# Mutating a minibinder against glycine cleavage system H protein

The target is the glycine cleavage system H protein of *Clavibacter sepedonicus*.

Target sequence: MTDQTSLQYTAEHEWVLIDGDVATVGITSYAADKLGDVVFVELPAVGDELAGGSVVGEIESTKSVGELFAPIDGTVTEVNDDVVASPDLVNSDPFGAGWLVKVRFEALPTLLSHDEYVALVGE

Starting binder: GRYYPYTPEQRALRREIRERYHRRFREIEERIEEVEEEGEEYEEGEEELERLSEEYRELREEYVRALRAAR

Folding the sequences together gives this model.
């Protein structure tokens, strides 16, 4: 299980784990709870170039749809095939097995700390 | 690959599919809540919940197929 206090976040409810020049991206439990039962994810492909702040995917639930925003400029290096096969991982383990994509980046943008993100969603 | 997977026409079709299926999911969920709230004869309530659970699972599979076909 990933320690949420060590992650960085977007205002669009993505979490980001930085490891060298690779960012692992998923959605928070707050976002997953608001969506409901996730049934389908549409993710970018390995090799796709992402522009930070743009919509790069969709997460479909039985109640709603969420857009996946790229948190960072970069190139997709990995897509979580397990989540594509079993989308309910987004609900059951959003910070672990429910990760979505890995992106290689050169410049780290300003992201929210855990405390800043909690303040955003708590008020 | 594309950053933004769908044209306006594809988005409209997917929106129509989502609205149709979300209504069906809500109906099943409401029926589940009714069964749980009615206090239930244990055996009859459990059987109905199992049936509704299977219906929900089948509907999820149908919905995924509909979304895939609307690509």
């Amino acid at each position: 299980m990933t320690d949420q206090t060590s992650l960085q976040y977007t205002a669009e409810h993505e979490w980001v784990l930085i490891d060298g020049d690779v960012a692992t991206v998923g959605i928070t439990s707050y976002a997953a709870d608001k969506l409901g039962d996730v049934v389908f994810v549409e993710l970018p492909a390995v090799g796709d170039e992402l522009a930070g702040g743009s919509v790069v995917g969709e997460i479909e639930s039985t109640k709603s749809v969420g857009e996946l925003f790229a948190p960072i400029d970069g190139t997709v290096t990995e897509v979580n095939d397990d989540v594509v096969a079993s989308p309910d991982l987004v609900n059951s383990d959003p910070f672990g097995a429910g990760w979505l994509v890995k992106v290689r980046f050169e410049a780290l943008p300003t992201l929210l700390s855990h405390d800043e993100y909690v303040a955003l969603v708590g008020e | 690959g594309r950053y933004y997977p769908y044209t306006p026409e594809q988005r409209a079709l997917r929106r129509e599919i989502r609205e149709r299926y979300h209504r069906r999911f809500r109906e099943i969920e409401e029926r589940i809540e009714e069964v749980e709230e009615e206090g239930e004869e244990y055996e009859e309530g459990e059987e109905e919940l199992e049936r509704l659970s299977e219906e929900y699972r089948e509907l999820r599979e149908e919905y995924v197929r509909a979304l895939r076909a609307a690509r």

All structures and binding effects described here are computed predictions rather than laboratory measurements.

## The binder's N-terminal loop and helices

Trial 1 makes Arg2→His/Tyr4→Ser in the binder's N-terminal loop. The starting design, our first reference, cannot be placed reliably on the target, so its contacts are unknown. There is reason to expect that these mutations make binding neither stronger nor weaker. The variant's placement is just as uncertain, and it is set aside.

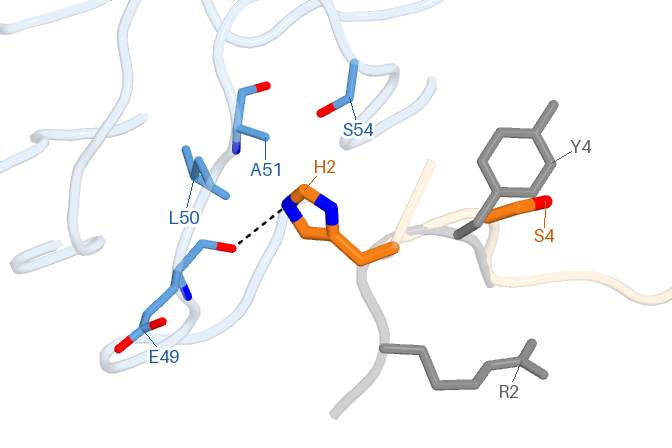
Arg2→His/Tyr4→Ser, with the old binder overlaid on the new pose, old side chains in gray, new ones in orange, and target Glu49, Leu50, Ala51 and Ser54 in blue. Each close-up shows one of several predicted models, with close polar atoms joined by dashes; the text counts only contacts that most of the models share.

Trial 2 alters the binder by Gly1→Asn/His22→Leu/Leu67→Tyr, in the loop, helix 1 and helix 2 respectively. Its predicted grip stays as poor as it was. No trustworthy contacts emerge, and the reference stands.

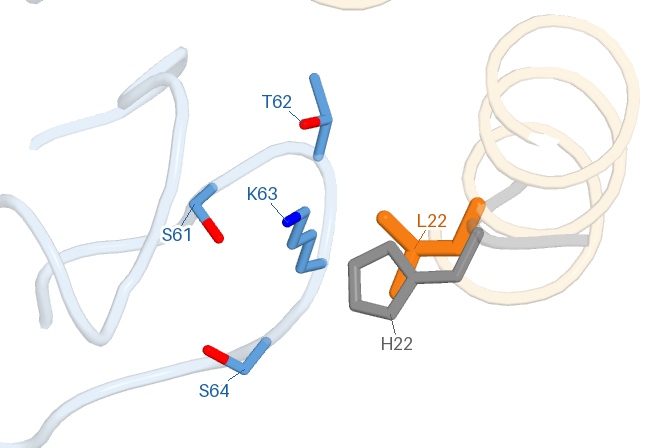
His22→Leu, with target Ser61, Thr62, Lys63 and Ser64.

Trial 3 enters Tyr3→Phe/Tyr6→Phe/Arg60→Glu, removing hydroxyls from the loop and reversing a charge on helix 2. The computed result is no change from the reference. The binder still lacks a definite site, and the mutations are dropped.

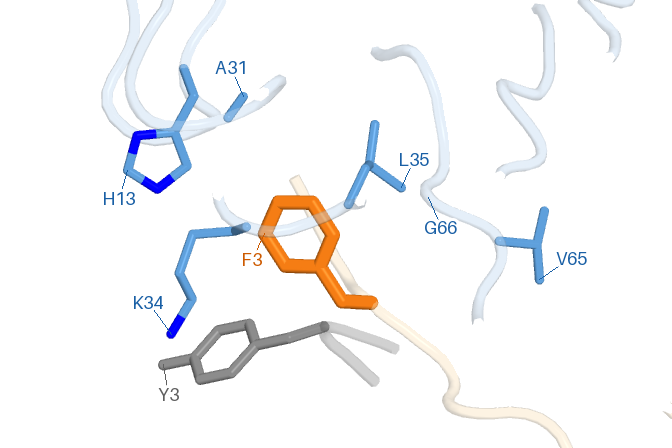
Tyr3→Phe in overlay, with target His13, Ala31, Lys34 and Leu35.

Trial 4 sets Arg11→His/Glu29→Thr/Tyr63→Arg, spread over both helices, against the reference. In predicted binding, it is a tie between equally poor designs. There is no credible complex to interpret, and the starting design remains.

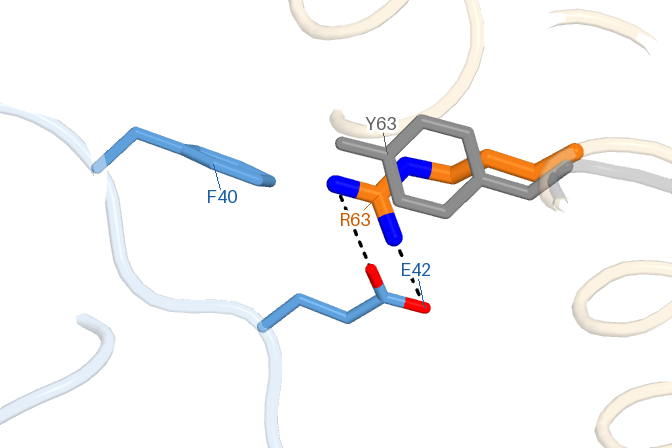
Tyr63→Arg in overlay, with target Phe40 and Glu42.

Trial 5 makes Tyr3→Glu/His22→Tyr/Arg60→Glu, in the loop, helix 1 and helix 2 respectively. There is reason to expect far stronger binding, and this variant becomes the reference.

The binder now has a defined site. Its Tyr22 lies against the target loop of Thr62, Lys63 and Ser64, hydrogen-bonding to the Ser64 backbone. Binder Glu60 contacts target Val39 and Thr62, although it sits near the like-charged target Asp37, while binder Glu3 makes no lasting contact. Tyr22 is a plausible anchor, since tyrosine offers both a broad ring and a hydroxyl. Arg60→Glu was not enough in trial 3, but no mutation is tested alone.

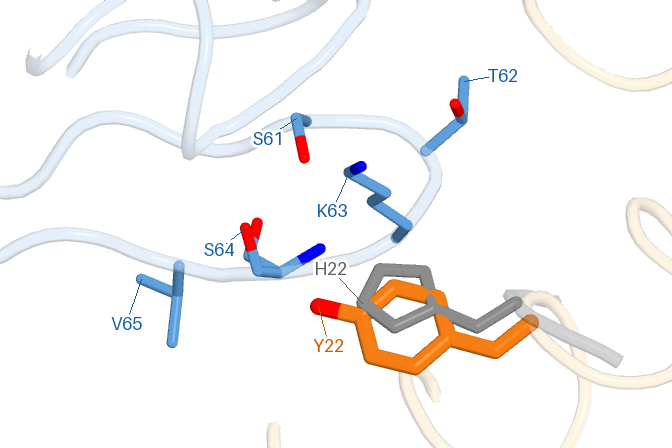
His22→Tyr, with target residues Ser61 through Val65.

## Binder helix 2 and the loop beside target Val55

Trial 6 alters the binder by Tyr4→Ser/Tyr56→Lys/Tyr63→Phe. In the reference, Tyr4 lies along target Val55 through Glu58 and hydrogen-bonds to the Gly57 backbone. Binder Tyr56 touches and hydrogen-bonds to target Thr62, while binder Tyr63 contacts target Val39 and bonds to the Ser61 backbone. The modelled grip tightens, and the variant becomes the reference.

Lys56 forms a salt bridge with target Asp37, Phe63 stays against target Val39, and Ser4 has no stable partner. Elsewhere, binder Arg14 pairs with target Glu42 and binder Val64 reaches target Phe40, though binder Tyr6 and Leu67 lose packing and binder Glu29 approaches Asp37. Better charge pairing with this acidic surface may outweigh the losses, but the mutations' separate shares are unknown.

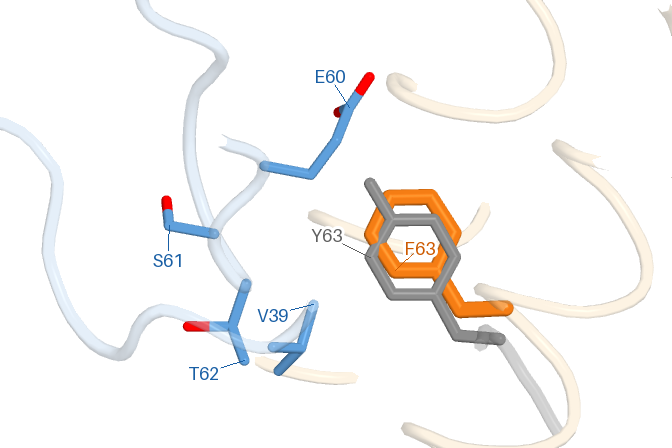
Tyr63→Phe, with target Val39, Glu60, Ser61 and Thr62.

Trial 7 enters Arg2→Met/Lys56→Asn. Arg2 only grazes target Val55, whereas Lys56 holds the bridge to target Asp37. Predicted binding shows essentially no change from the reference, which is kept. Met2 rests against target Glu42 and Leu43, and its backbone hydrogen-bonds to target Asp48. Asn56 loses the bridge, and binder Arg14 loses its own to Glu42. Gains and losses may cancel, or these contacts may simply matter little.

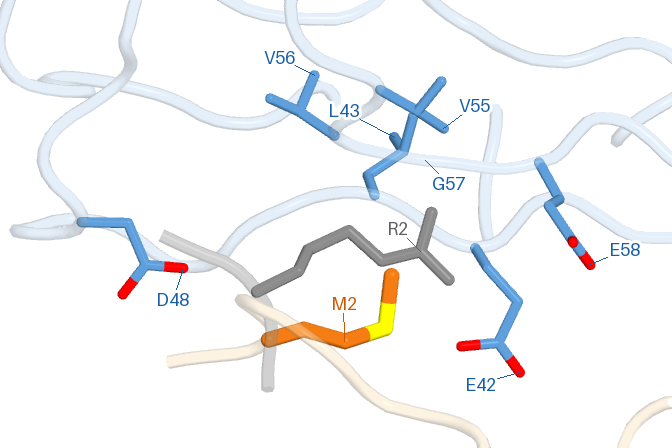
Arg2→Met, with target Glu42, Leu43, Asp48 and Val55.

Trial 8 sets Arg2→Leu alone against the reference, again replacing the light touch on target Val55. Computed binding is roughly tied, so Arg2 stays. Leu2 lies against target Asp48, Glu49 and Leu50. Extra contact from a presumably flexible chain end seems to add little.

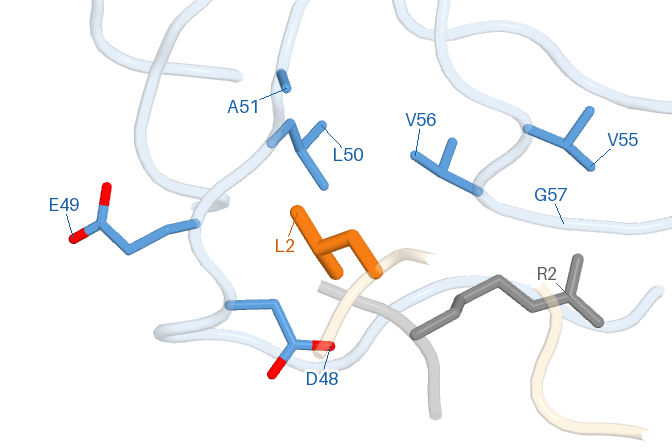
Arg2→Leu, with target Asp48, Glu49, Leu50 and Val55.

## Around target Val39, Phe40 and Thr62

Trial 9 makes Tyr22→Gln/Phe25→His/Val64→Phe. Tyr22 sits on the target's Thr62–Ser64 loop, Phe25 touches target Thr62, and Val64 contacts target Val39 and Phe40. There is reason to expect far weaker binding, and the reference is retained.

The binder can no longer be placed with confidence. More polar side chains on helix 1 may cover the target loop poorly, and phenylalanine may be too bulky for valine's space. Any of the mutations could be responsible.

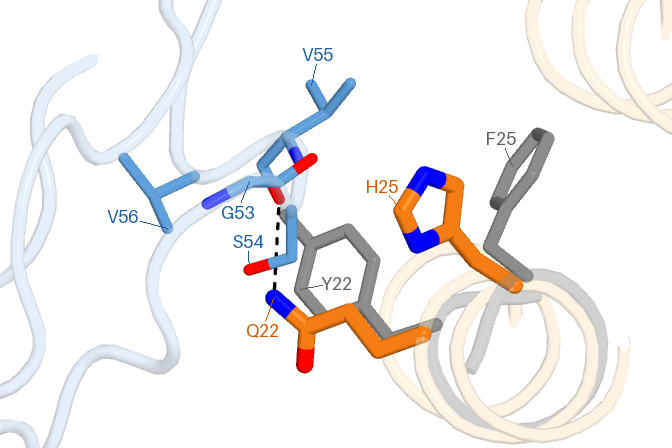
Tyr22→Gln/Phe25→His in overlay, with target Gly53, Ser54, Val55 and Val56.

Trial 10 alters the binder by Arg65→Glu, at a helix 2 position without a regular target partner. Its predicted grip stays about as it was, and the mutation is not kept. Glu65 has no partner either, which probably explains why the charge reversal is tolerated. Other contacts shuffle: binder Arg2 gains hydrogen bonds to the target backbone, binder Leu67 replaces Arg68 against target Phe40, and binder Val64 leaves target Val39.

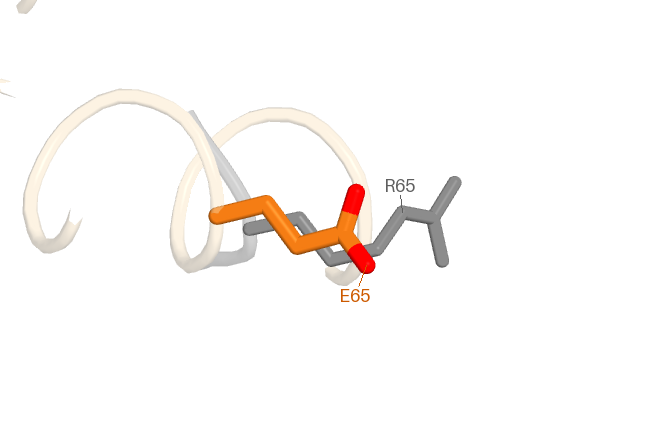
Arg65→Glu, with no target residue near enough to draw.

Trial 11 enters Arg2→His/Glu40→Gly/Glu60→Gln. Arg2 brushes target Val55, binder Glu40 lies between the helices without persistent target contact, and binder Glu60 touches target Val39. The prediction is a regression from the reference, so the variant is discarded.

His2 contacts target Ala51 and Ser54, hydrogen-bonding to the latter. Gly40 remains unengaged, and Gln60 still touches Val39. These contacts do not explain the decline, though glycine might loosen the link between the helices.

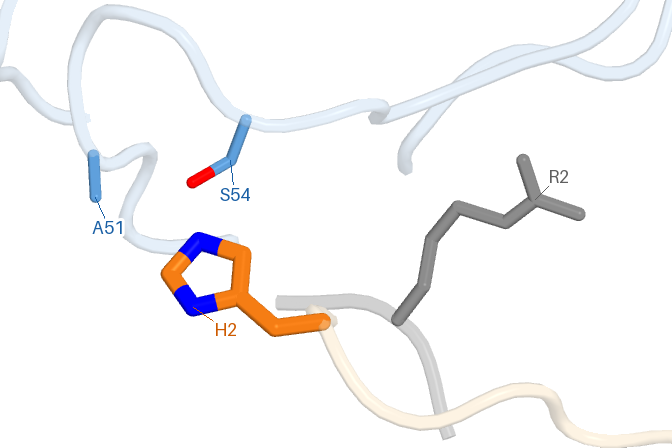
Arg2→His in overlay, with target Ala51 and Ser54.

Trial 12 sets Arg2→Trp/Tyr22→Asn/Phe63→Tyr against the reference. The old residues meet target Val55 (faintly), the Thr62–Ser64 loop and Val39, respectively. In predicted binding, the advantage goes to the reference by a wide margin, and it stays.

Once again, no reliable complex forms. Losing Tyr22 is the likeliest cause, since trial 9 also removes it and Tyr63 is compatible with the complex in trial 5. Asparagine is probably too small to cover the target loop, although an effect of Trp2 cannot be excluded.

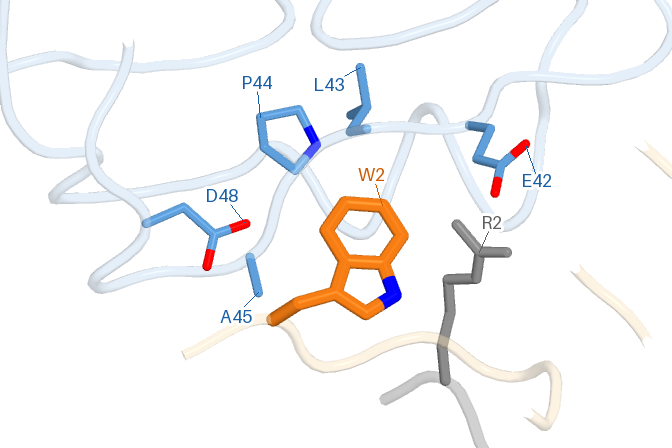
Arg2→Trp in overlay, with target Glu42, Leu43, Pro44, Ala45 and Asp48.

## The edges of the interface

Trial 13 makes Glu30→Asp/Arg68→Ile. Glu30, on helix 1, has no consistent target contact, while Arg68, on helix 2, leans on target Phe40. There is reason to expect slightly stronger binding, and the variant becomes the reference. Asp30 stays unengaged, and Ile68 keeps the Phe40 contact. A compact hydrophobic side chain may suit that ring better than flexible arginine, but the mutations are not tested separately.

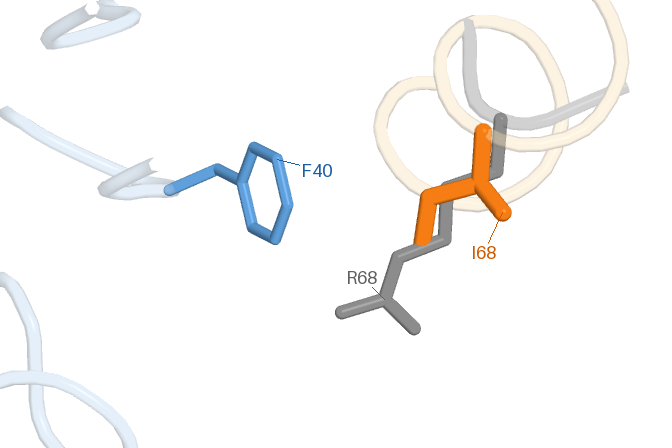
Arg68→Ile, with target Phe40.

Trial 14 alters the binder by Glu3→Asn, at a loop position with no lasting hold on the target. The computed grip tightens, and the mutation is kept. Asn3 only skims target Asp48, which hardly explains the gain. Removing a negative charge near an acidic surface may be what matters.

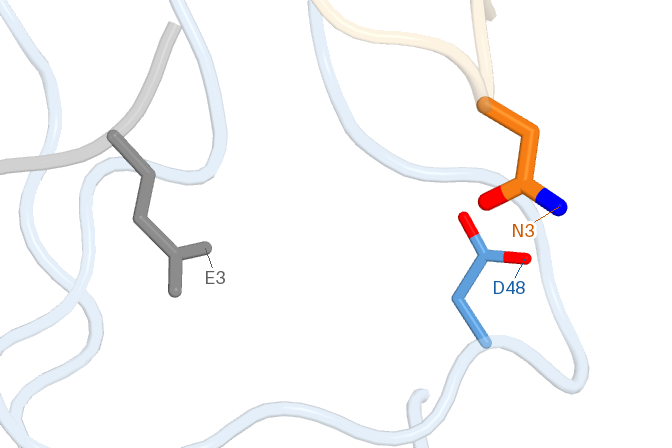
Glu3→Asn in overlay, with target Asp48.

## The interface as a whole

The trial 14 variant is the best overall, with a confidently modelled interface and far better predicted binding than the start. It carries Tyr3→Asn/Tyr4→Ser/His22→Tyr/Glu30→Asp/Tyr56→Lys/Arg60→Glu/Tyr63→Phe/Arg68→Ile.

Final binder: GRNSPYTPEQRALRREIRERYYRRFREIEDRIEEVEEEGEEYEEGEEELERLSEEKRELEEEFVRALIAAR

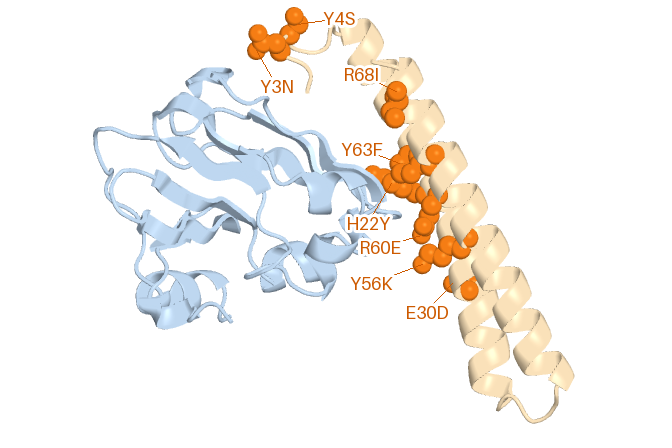
The final complex, with the target in pale blue, the binder in pale orange, and side chains that differ from the start as orange spheres.

The predictions favor aromatic residues against the target's Thr62–Ser64 loop, above all binder Tyr22, which in the final model hydrogen-bonds to the backbone of target Ser64 and Val65. Binder Phe25 sits alongside it. On helix 2, they favor hydrophobic Phe63, Val64 and Ile68 over the patch formed by target Val39 and Phe40.

Around these, the favored design meets the target's acids with positive charge. Binder Arg14 and Arg18 pair with target Glu58 and Glu60, binder Arg14 and Arg71 with target Glu42, and binder Lys56 with target Asp37. These arginines are never mutated, however, and Lys56 is replaced in one combination without clear cost.

At binder position 3, the predictions prefer neutral asparagine to glutamate, while the changes tried at positions 2 and 65 show no benefit. They argue against replacing Tyr22 with a smaller amide and, less certainly, against His25, Phe64, Gly40 or Gln60 in the binder, all tested only alongside other mutations.